Scientist: The target is the bacterial NADH-FMN oxidoreductase RutF.

Target sequence: MRKDLGVKAYLYPQPTLVIATYNEDGSTNAMVAAWGSISDTNQVAIYVAHSHKTMPNILARKAFTVSMATAKNIKAIDYLGVTSGNKVADKFAHSGLTSVKSAHVDAPLIAELPLALECKLVSYDEDSELLLGEIVNVSVDDSALDETGKLSVEKLAPVCYDSAGHGYYVMERRVGNAFSDGKLL

Starting minibinder sequence: PRFLYLGFNAEDMEDDARREILRLIREVEASPDANSPEGQARLRQLREALVKLEAGDYPAVMDFFQ

This is the structural model for those sequences.
Amino acid sequence: MRKDLGVKAYLYPQPTLVIATYNEDGSTNAMVAAWGSISDTNQVAIYVAHSHKTMPNILARKAFTVSMATAKNIKAIDYLGVTSGNKVADKFAHSGLTSVKSAHVDAPLIAELPLALECKLVSYDEDSELLLGEIVNVSVDDSALDETGKLSVEKLAPVCYDSAGHGYYVMERRVGNAFSDGKLL
Amino acid sequence: PRFLYLGFNAEDMEDDARREILRLIREVEASPDANSPEGQARLRQLREALVKLEAGDYPAVMDFFQ
């Protein structure tokens, strides 16, 4: 029997994204976002609240990175989203994650997160809170590559967010082959 | 409202949740319905959410805002 749940933001799956930026003093700030997508072959679109540190940092630096959250690091990532930076000085350092300078943008990479989109600011609309970024490079640690050098989603083990159950889920089971399985009908 | 981004857009979520709960408490306390059964029930819910937040029970706080 179909049930009515009312108005809920239950769009699945939602990738769990980590947005990293430099503060004015050069230290690293990071946040978690799950309302993001590719909006062109070289562009990412993410809804980001304009308060706190992330959007002021992006507006000042014109740059940010977007890393894929992974099961291995989910505890540190969740800590960054929840914990008050007003109560914990340098909460990024406290998370145990490692900041690394990007060669392509004025924004940090997170060494423990194997896949990152290195972005320059395109625009930010304060009313909709929509951030557009140009992807100028994608960097990947070789731990997420298969033996042929191709990105392996199984090795990356990217995480999706479930708001109904407050859960993080790994993208791990291949269930079909795009552009092929439809031919079997 | 933008605050309903909790769990989708998380940066200092503890601070955001506290600010919104306190804002809602003040809003109810300033309303003409503050002393009605409905207003008092709303205040109890909000105060319970604040207790959960201060105890670090973030899933319970998120459920309150859903």
């Amino acid at each position: 029997m179909r049930k009515d749940l009312g108005v809920k933001a239950y769009l699945y799956p939602q990738p769990t994204l980590v947005i990293a930026t430099y503060n004015e003093d050069g230290s690293t700030n990071a946040m978690v976002a799950a309302w993001g997508s590719i909006s062109d072959t070289n562009q990412v679109a993410i809804y980001v609240a304009h308060s706190h540190k992330t959007m002021p940092n992006i507006l000042a630096r014109k740059a940010f990175t977007v890393s894929m959250a992974t099961a291995k690091n989910i505890k540190a990532i969740d800590y960054l989203g929840v914990t008050s930076g007003n109560k914990v000085a340098d909460k990024f350092a406290h998370s145990g994650l490692t900041s690394v300078k990007s060669a392509h943008v004025d924004a940090p990479l997170i060494a423990e997160l194997p896949l990152a989109l290195e972005c320059k600011l395109v625009s930010y609309d304060e009313d909709s809170e929509l951030l557009l970024g140009e992807i100028v490079n994608v960097s990947v640690d070789d731990s997420a590559l298969d033996e042929t050098g191709k990105l392996s989603v199984e090795k990356l083990a990217p995480v999706c967010y479930d708001s109904a159950g407050h859960g993080y889920y790994v993208m791990e089971r291949r269930v079909g082959n795009a552009f092929s399985d439809g031919k079997l009908l | 409202p933008r605050f309903l981004y909790l769990g989708f857009n998380a940066e200092d979520m503890e601070d955001d949740a506290r600010r919104e709960i306190l804002r809602l408490i003040r809003e109810v306390e300033a309303s003409p319905d503050a002393n009605s059964p409905e207003g008092q029930a709303r205040l109890r819910q909000l105060r319970e959410a604040l207790v959960k937040l201060e105890a670090g029970d973030y899933p319970a706080v998120m459920d309150f805002f859903q």

Colleague: All the structures and binding effects we discuss are computed, not measured.

Scientist: What does R2H do in the binder's opening loop?

Colleague: It is predicted to be neutral. R2 forms a salt bridge with target E129, whereas histidine only grazes target D127 and E129. The bridge seems dispensable, but the baseline keeps R2.

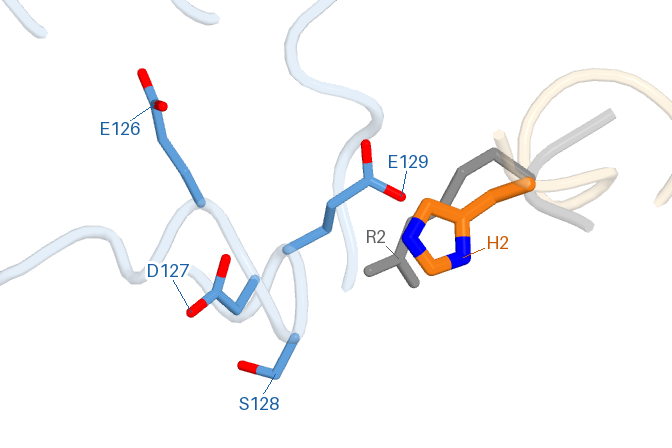
R2H near target D127 and E129, with the old side chain gray, the new one orange and target residues blue. Throughout, dashed lines are the polar contacts of just the one model drawn; a bond that most other predictions lack is treated as absent in the text.

Scientist: And F8R, further along that loop?

Colleague: Predicted affinity holds steady, so F8 stays. Both residues make a backbone hydrogen bond with target A34 and lie against target W35. Arginine exchanges packing with target Y161 and S163 for contact with Y47 and a salt bridge to E129, apparently an even trade.

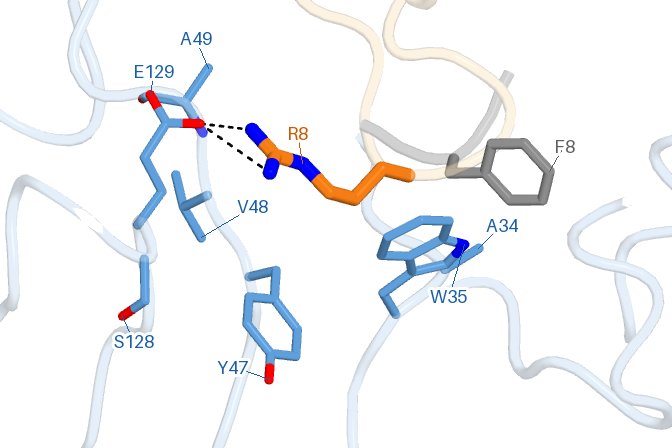
F8R beside target A34, W35, Y47 and E129.

Scientist: What about E14P, near the start of the first helix?

Colleague: That is predicted to boost binding, and it becomes the baseline. Glutamate has a backbone hydrogen bond to target V82 and a salt bridge to target K87. Proline gives up both and rests against V82. Its ring may suit that nonpolar side chain and steady the helix's first turn. Other contacts shift too, including a new salt bridge from binder D12 to target K53.

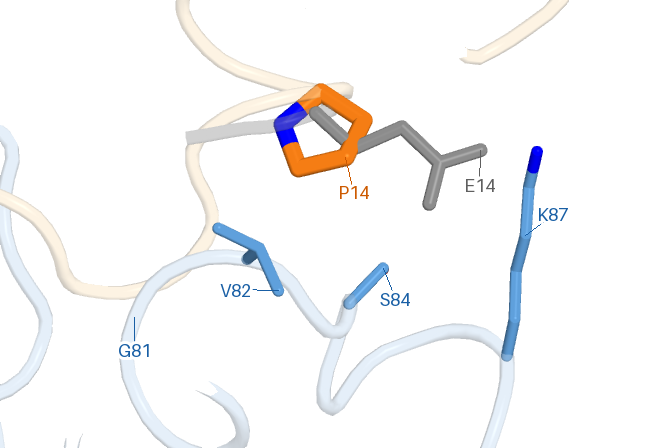
E14P beside target V82 and K87.

Scientist: How do Y5H, D15N and D63A fare together?

Colleague: Predicted affinity falls, and the baseline stands. In the loop, H5 meets target W35 more fully than tyrosine does. However, N15 in the first helix keeps the hydrogen bond to target S84 without the one to N86, and A63 in the third helix loses the bond to target H166. Binder D12 also loses its links to target K53 and G85. These polar losses may outweigh the gains, though no mutation is isolated.

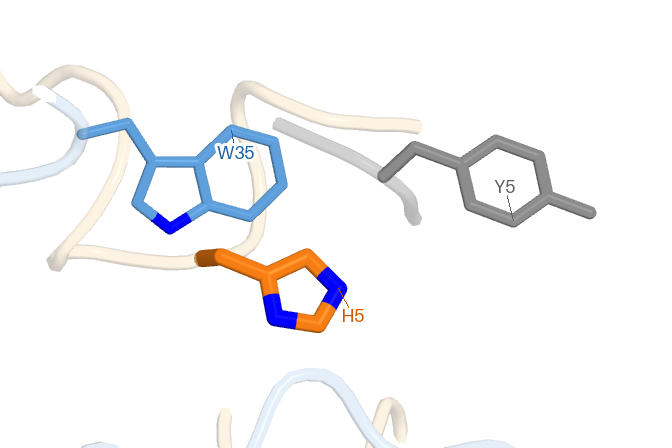
Y5H beside target W35, with the old binder laid onto the new pose.

Scientist: What happens with R19F in the first helix?

Colleague: The mutant is predicted to bind about as well, so R19 remains. Arginine only brushes target S51, and phenylalanine finds no lasting contact, suggesting a peripheral position.

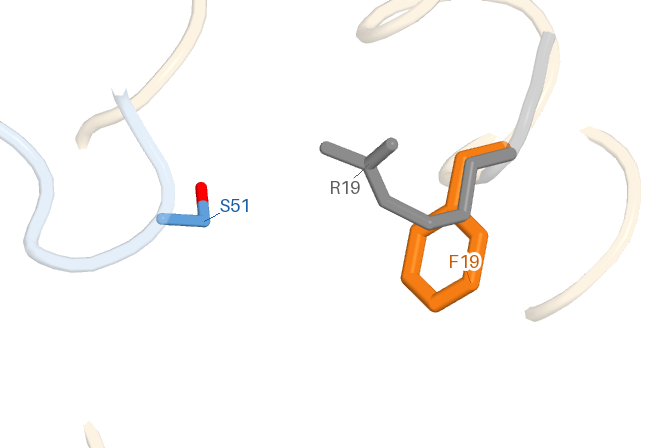
R19F near target S51.

Scientist: Suppose we combine P14E, D15S and M62L?

Colleague: That is predicted to be deleterious and is not kept. In the baseline, P14 rests on target V82, D15 hydrogen-bonds to target S84 and N86, and M62 in the third helix skims target H166. The mutant cannot be placed reliably, so its contacts are unknown. P14E undoes an earlier gain, and serine may not replace aspartate's bonds.

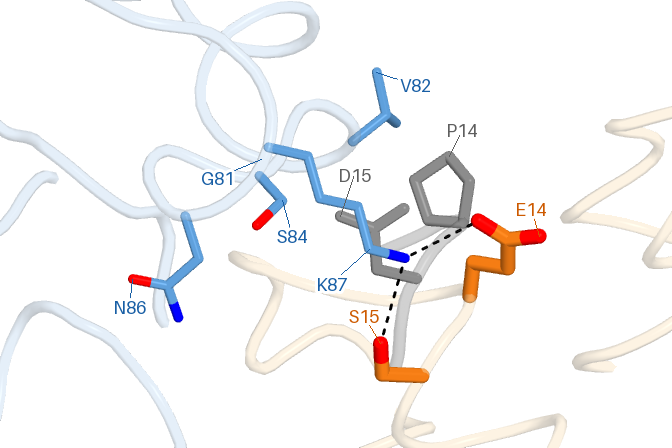
P14E and D15S near target V82, S84, N86 and K87.

Scientist: And Q66T, at the binder's C-terminus?

Colleague: Predicted affinity is essentially unchanged. Glutamine sits against target S163, while the shorter threonine only skirts target K8, S163 and H166. That packing appears to matter little, and Q66 stays.

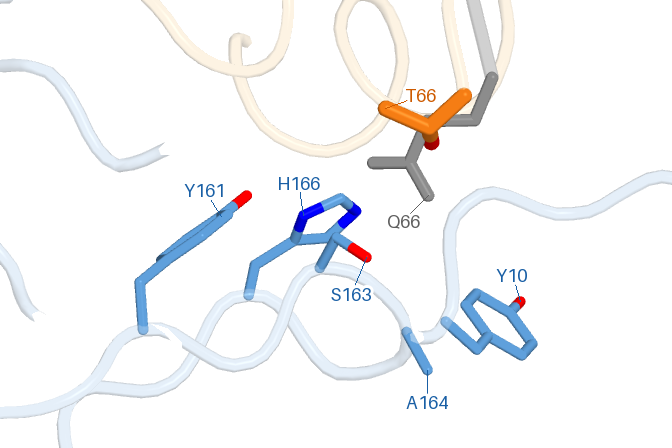
Q66T near target S163 and H166.

Scientist: What comes of F3L, F8L and M13F?

Colleague: Predicted affinity rises, and all three join the baseline. In the loop, L3 just reaches target A49, where F3 has no stable contact. L8 preserves the packing against target V32, A34 and Y161 and the backbone bond to A34, so an aromatic ring seems unnecessary there. F13, in the first helix, keeps methionine's backbone bond to target G81. Such similar contacts don't explain the gain.

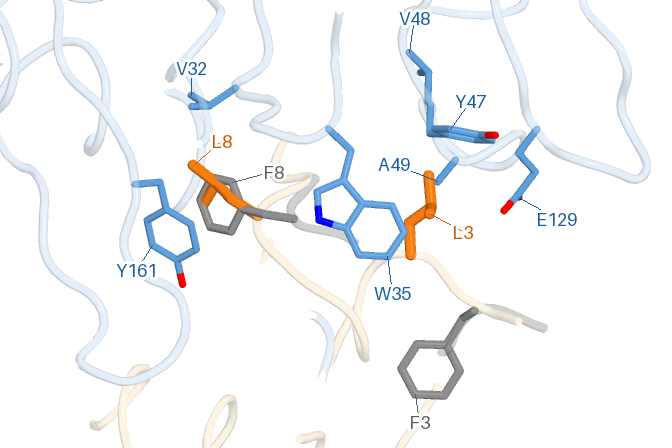
F8L and F3L among target V32, W35, A49 and Y161.

Scientist: How about L6H, R44K and K52A?

Colleague: Together they are predicted to be neutral, leaving the baseline as it is. Histidine lies against target W35 as leucine does. Binder positions 44 and 52, in the second helix, have no persistent target contact before or after.

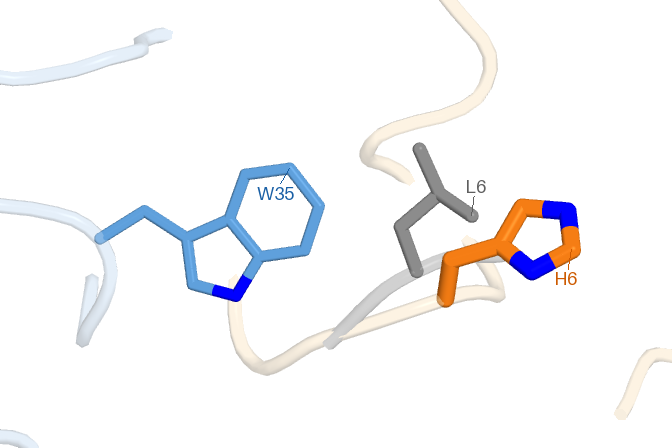
L6H beside target W35.

Scientist: And L6H with Y5F and A49L?

Colleague: This mutant is predicted to bind better and becomes the baseline. H6 only grazes target A9 and W35, replacing leucine's packing against W35. Neither loop position 5 nor the binder's second-helix position 49 holds a target contact in either form. Binder L3 gains packing with target E129, while binder P59 loses its backbone bond and packing with target H166. Since L6H also appears in a neutral mutant, an indirect effect of Y5F or A49L is plausible but unproven.

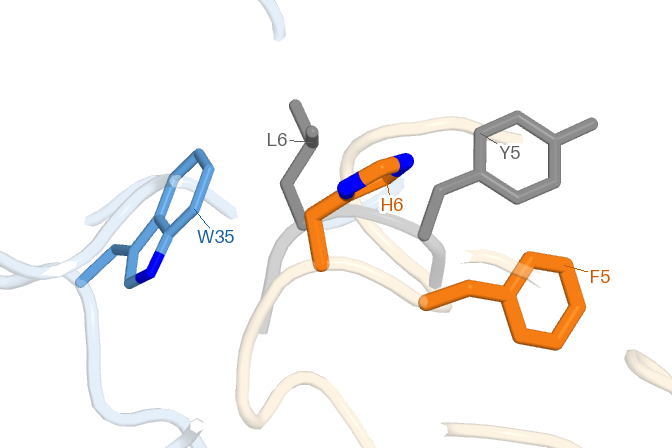
L6H and Y5F near target W35.

Scientist: What do D12M, P14N and P59D do?

Colleague: They are predicted to diminish binding sharply and are dropped. Loop residue D12 lies against target S84, hydrogen-bonds to the G85 backbone and pairs with K91. Methionine cannot reproduce that polar chemistry. P14N also removes the ring resting on target V82, while P59D changes a third-helix residue lightly touching target H166. No dependable binding arrangement emerges, so the cause remains uncertain.

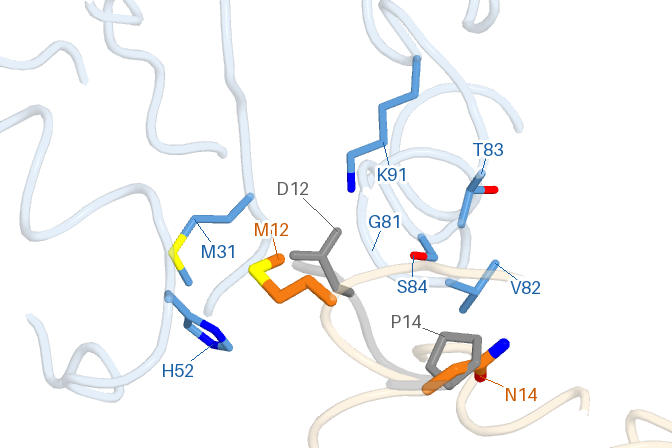
D12M and P14N near target V82, S84 and K91, with the mutant laid onto the earlier design's pose.

Scientist: What about G7W alone?

Colleague: Predicted affinity falls steeply, so G7 stays. This loop glycine lightly touches target W35 and Y161. Tryptophan establishes no lasting contact, and binder L3 loses its packing with target E129. The loop may need glycine's small size or backbone freedom.

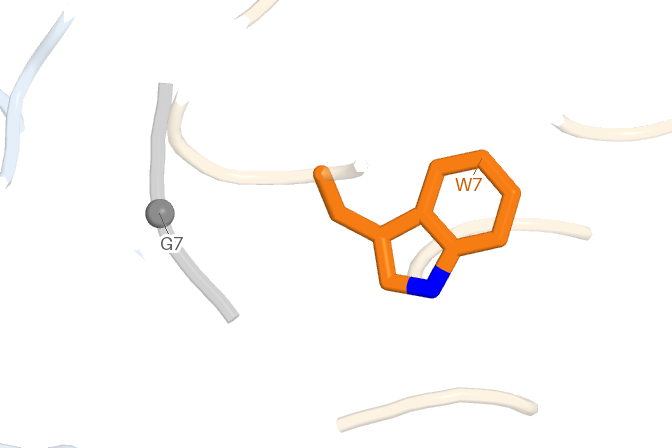
G7W, with the old binder laid onto the new pose and no target residue close enough to draw.

Scientist: How does the mutant with L4V, D16N and Y58R compare?

Colleague: It is predicted to bind far worse and is set aside. In the baseline, loop residue L4 nestles against target A49, D16 in the first helix brushes target S51 and H52, and Y58 in the third helix leans on target V82. Shortening L4 or putting a charge beside V82 could spoil nonpolar packing, but the mutant's placement is too uncertain to tell.

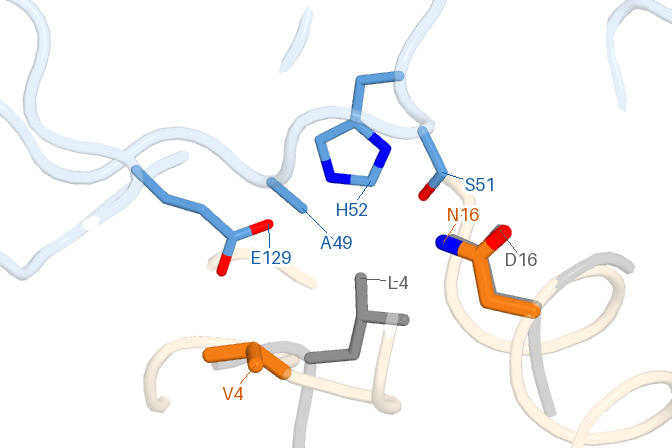
L4V and D16N near target A49, S51 and H52, with the mutant laid onto the earlier design's pose.

Scientist: And G7H, A10Y and D15S?

Colleague: The combination is predicted to be strongly deleterious, so the baseline holds. H7 gains packing with target W35, and Y10 keeps alanine's backbone bond to target V32 and contact with G81. But S15 loses the bonds to target S84 and N86, and binder L3 loses packing with target W35, Y47 and V48. Both glycine replacements thus coincide with lost L3 contacts, although here any of the three mutations could contribute.

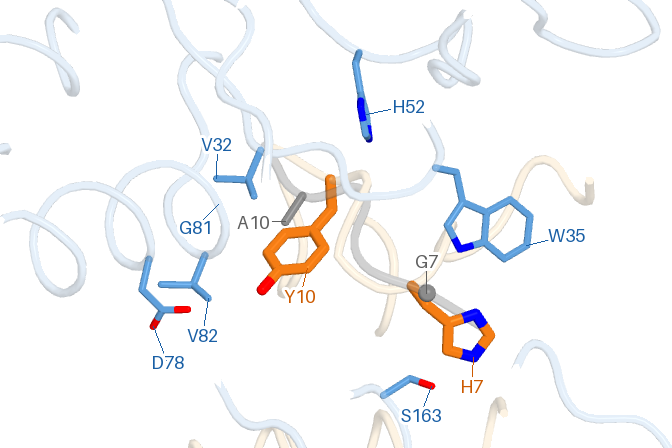
A10Y and G7H near target V32, W35 and G81.

Scientist: What does E11S do in the loop?

Colleague: It is predicted to diminish binding greatly, so E11 stays. Glutamate hydrogen-bonds to target N29 and T54 and to the backbone of K53 and T54. Serine still touches target M31 and H52 but makes none of those bonds, probably because it lacks the reach and the carboxylate. This single mutation points directly to position 11.

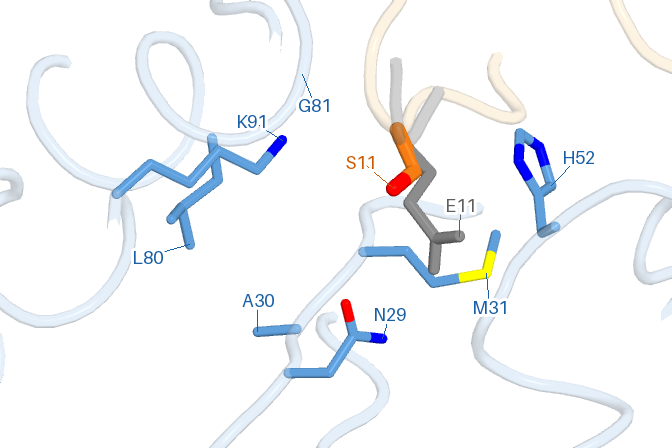
E11S among target N29, M31, H52 and K91.

Scientist: Which design comes out best overall?

Colleague: The one carrying F3L, Y5F, L6H, F8L, M13F, E14P and A49L. It is predicted to bind far better than the starting design, with a confidently modelled interface.

Final sequence: PRLLFHGLNAEDFPDDARREILRLIREVEASPDANSPEGQARLRQLRELLVKLEAGDYPAVMDFFQ

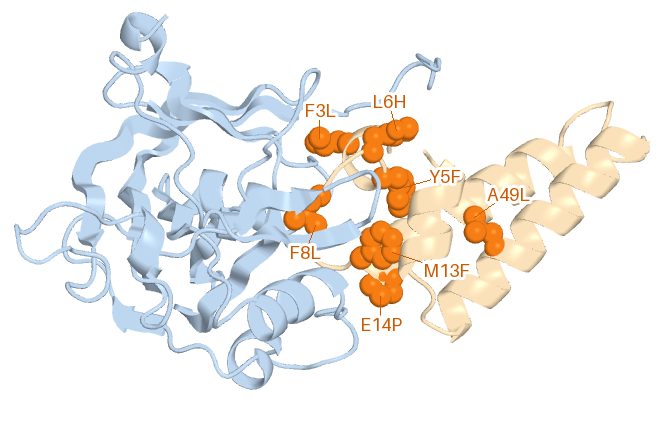
The final complex, with the target pale blue, the binder pale orange and side chains that differ from the start as orange spheres.

Scientist: So what does this target want from a binder?

Colleague: The predictions favor a loop and helix start whose backbone at positions 8, 10 and 13 bonds to target A34, V32 and G81. They favor acidic side chains nearby: most clearly E11 for target N29, K53 and T54, and probably D12 for target G85 and K91 and D15 for target S84 and N86.

Around these, the preferred design has nonpolar packing: L3 and L4 near target A49, L8 against target V32 and Y161, and P14 and Y58 against target V82. Binder positions 2, 8, 19 and 66 tolerate the replacements tried. The predictions argue against bulk at G7 or shortening E11 to serine and, less certainly because the mutations come in groups, against removing the carboxylates at 12 and 15 or disturbing L4 and Y58.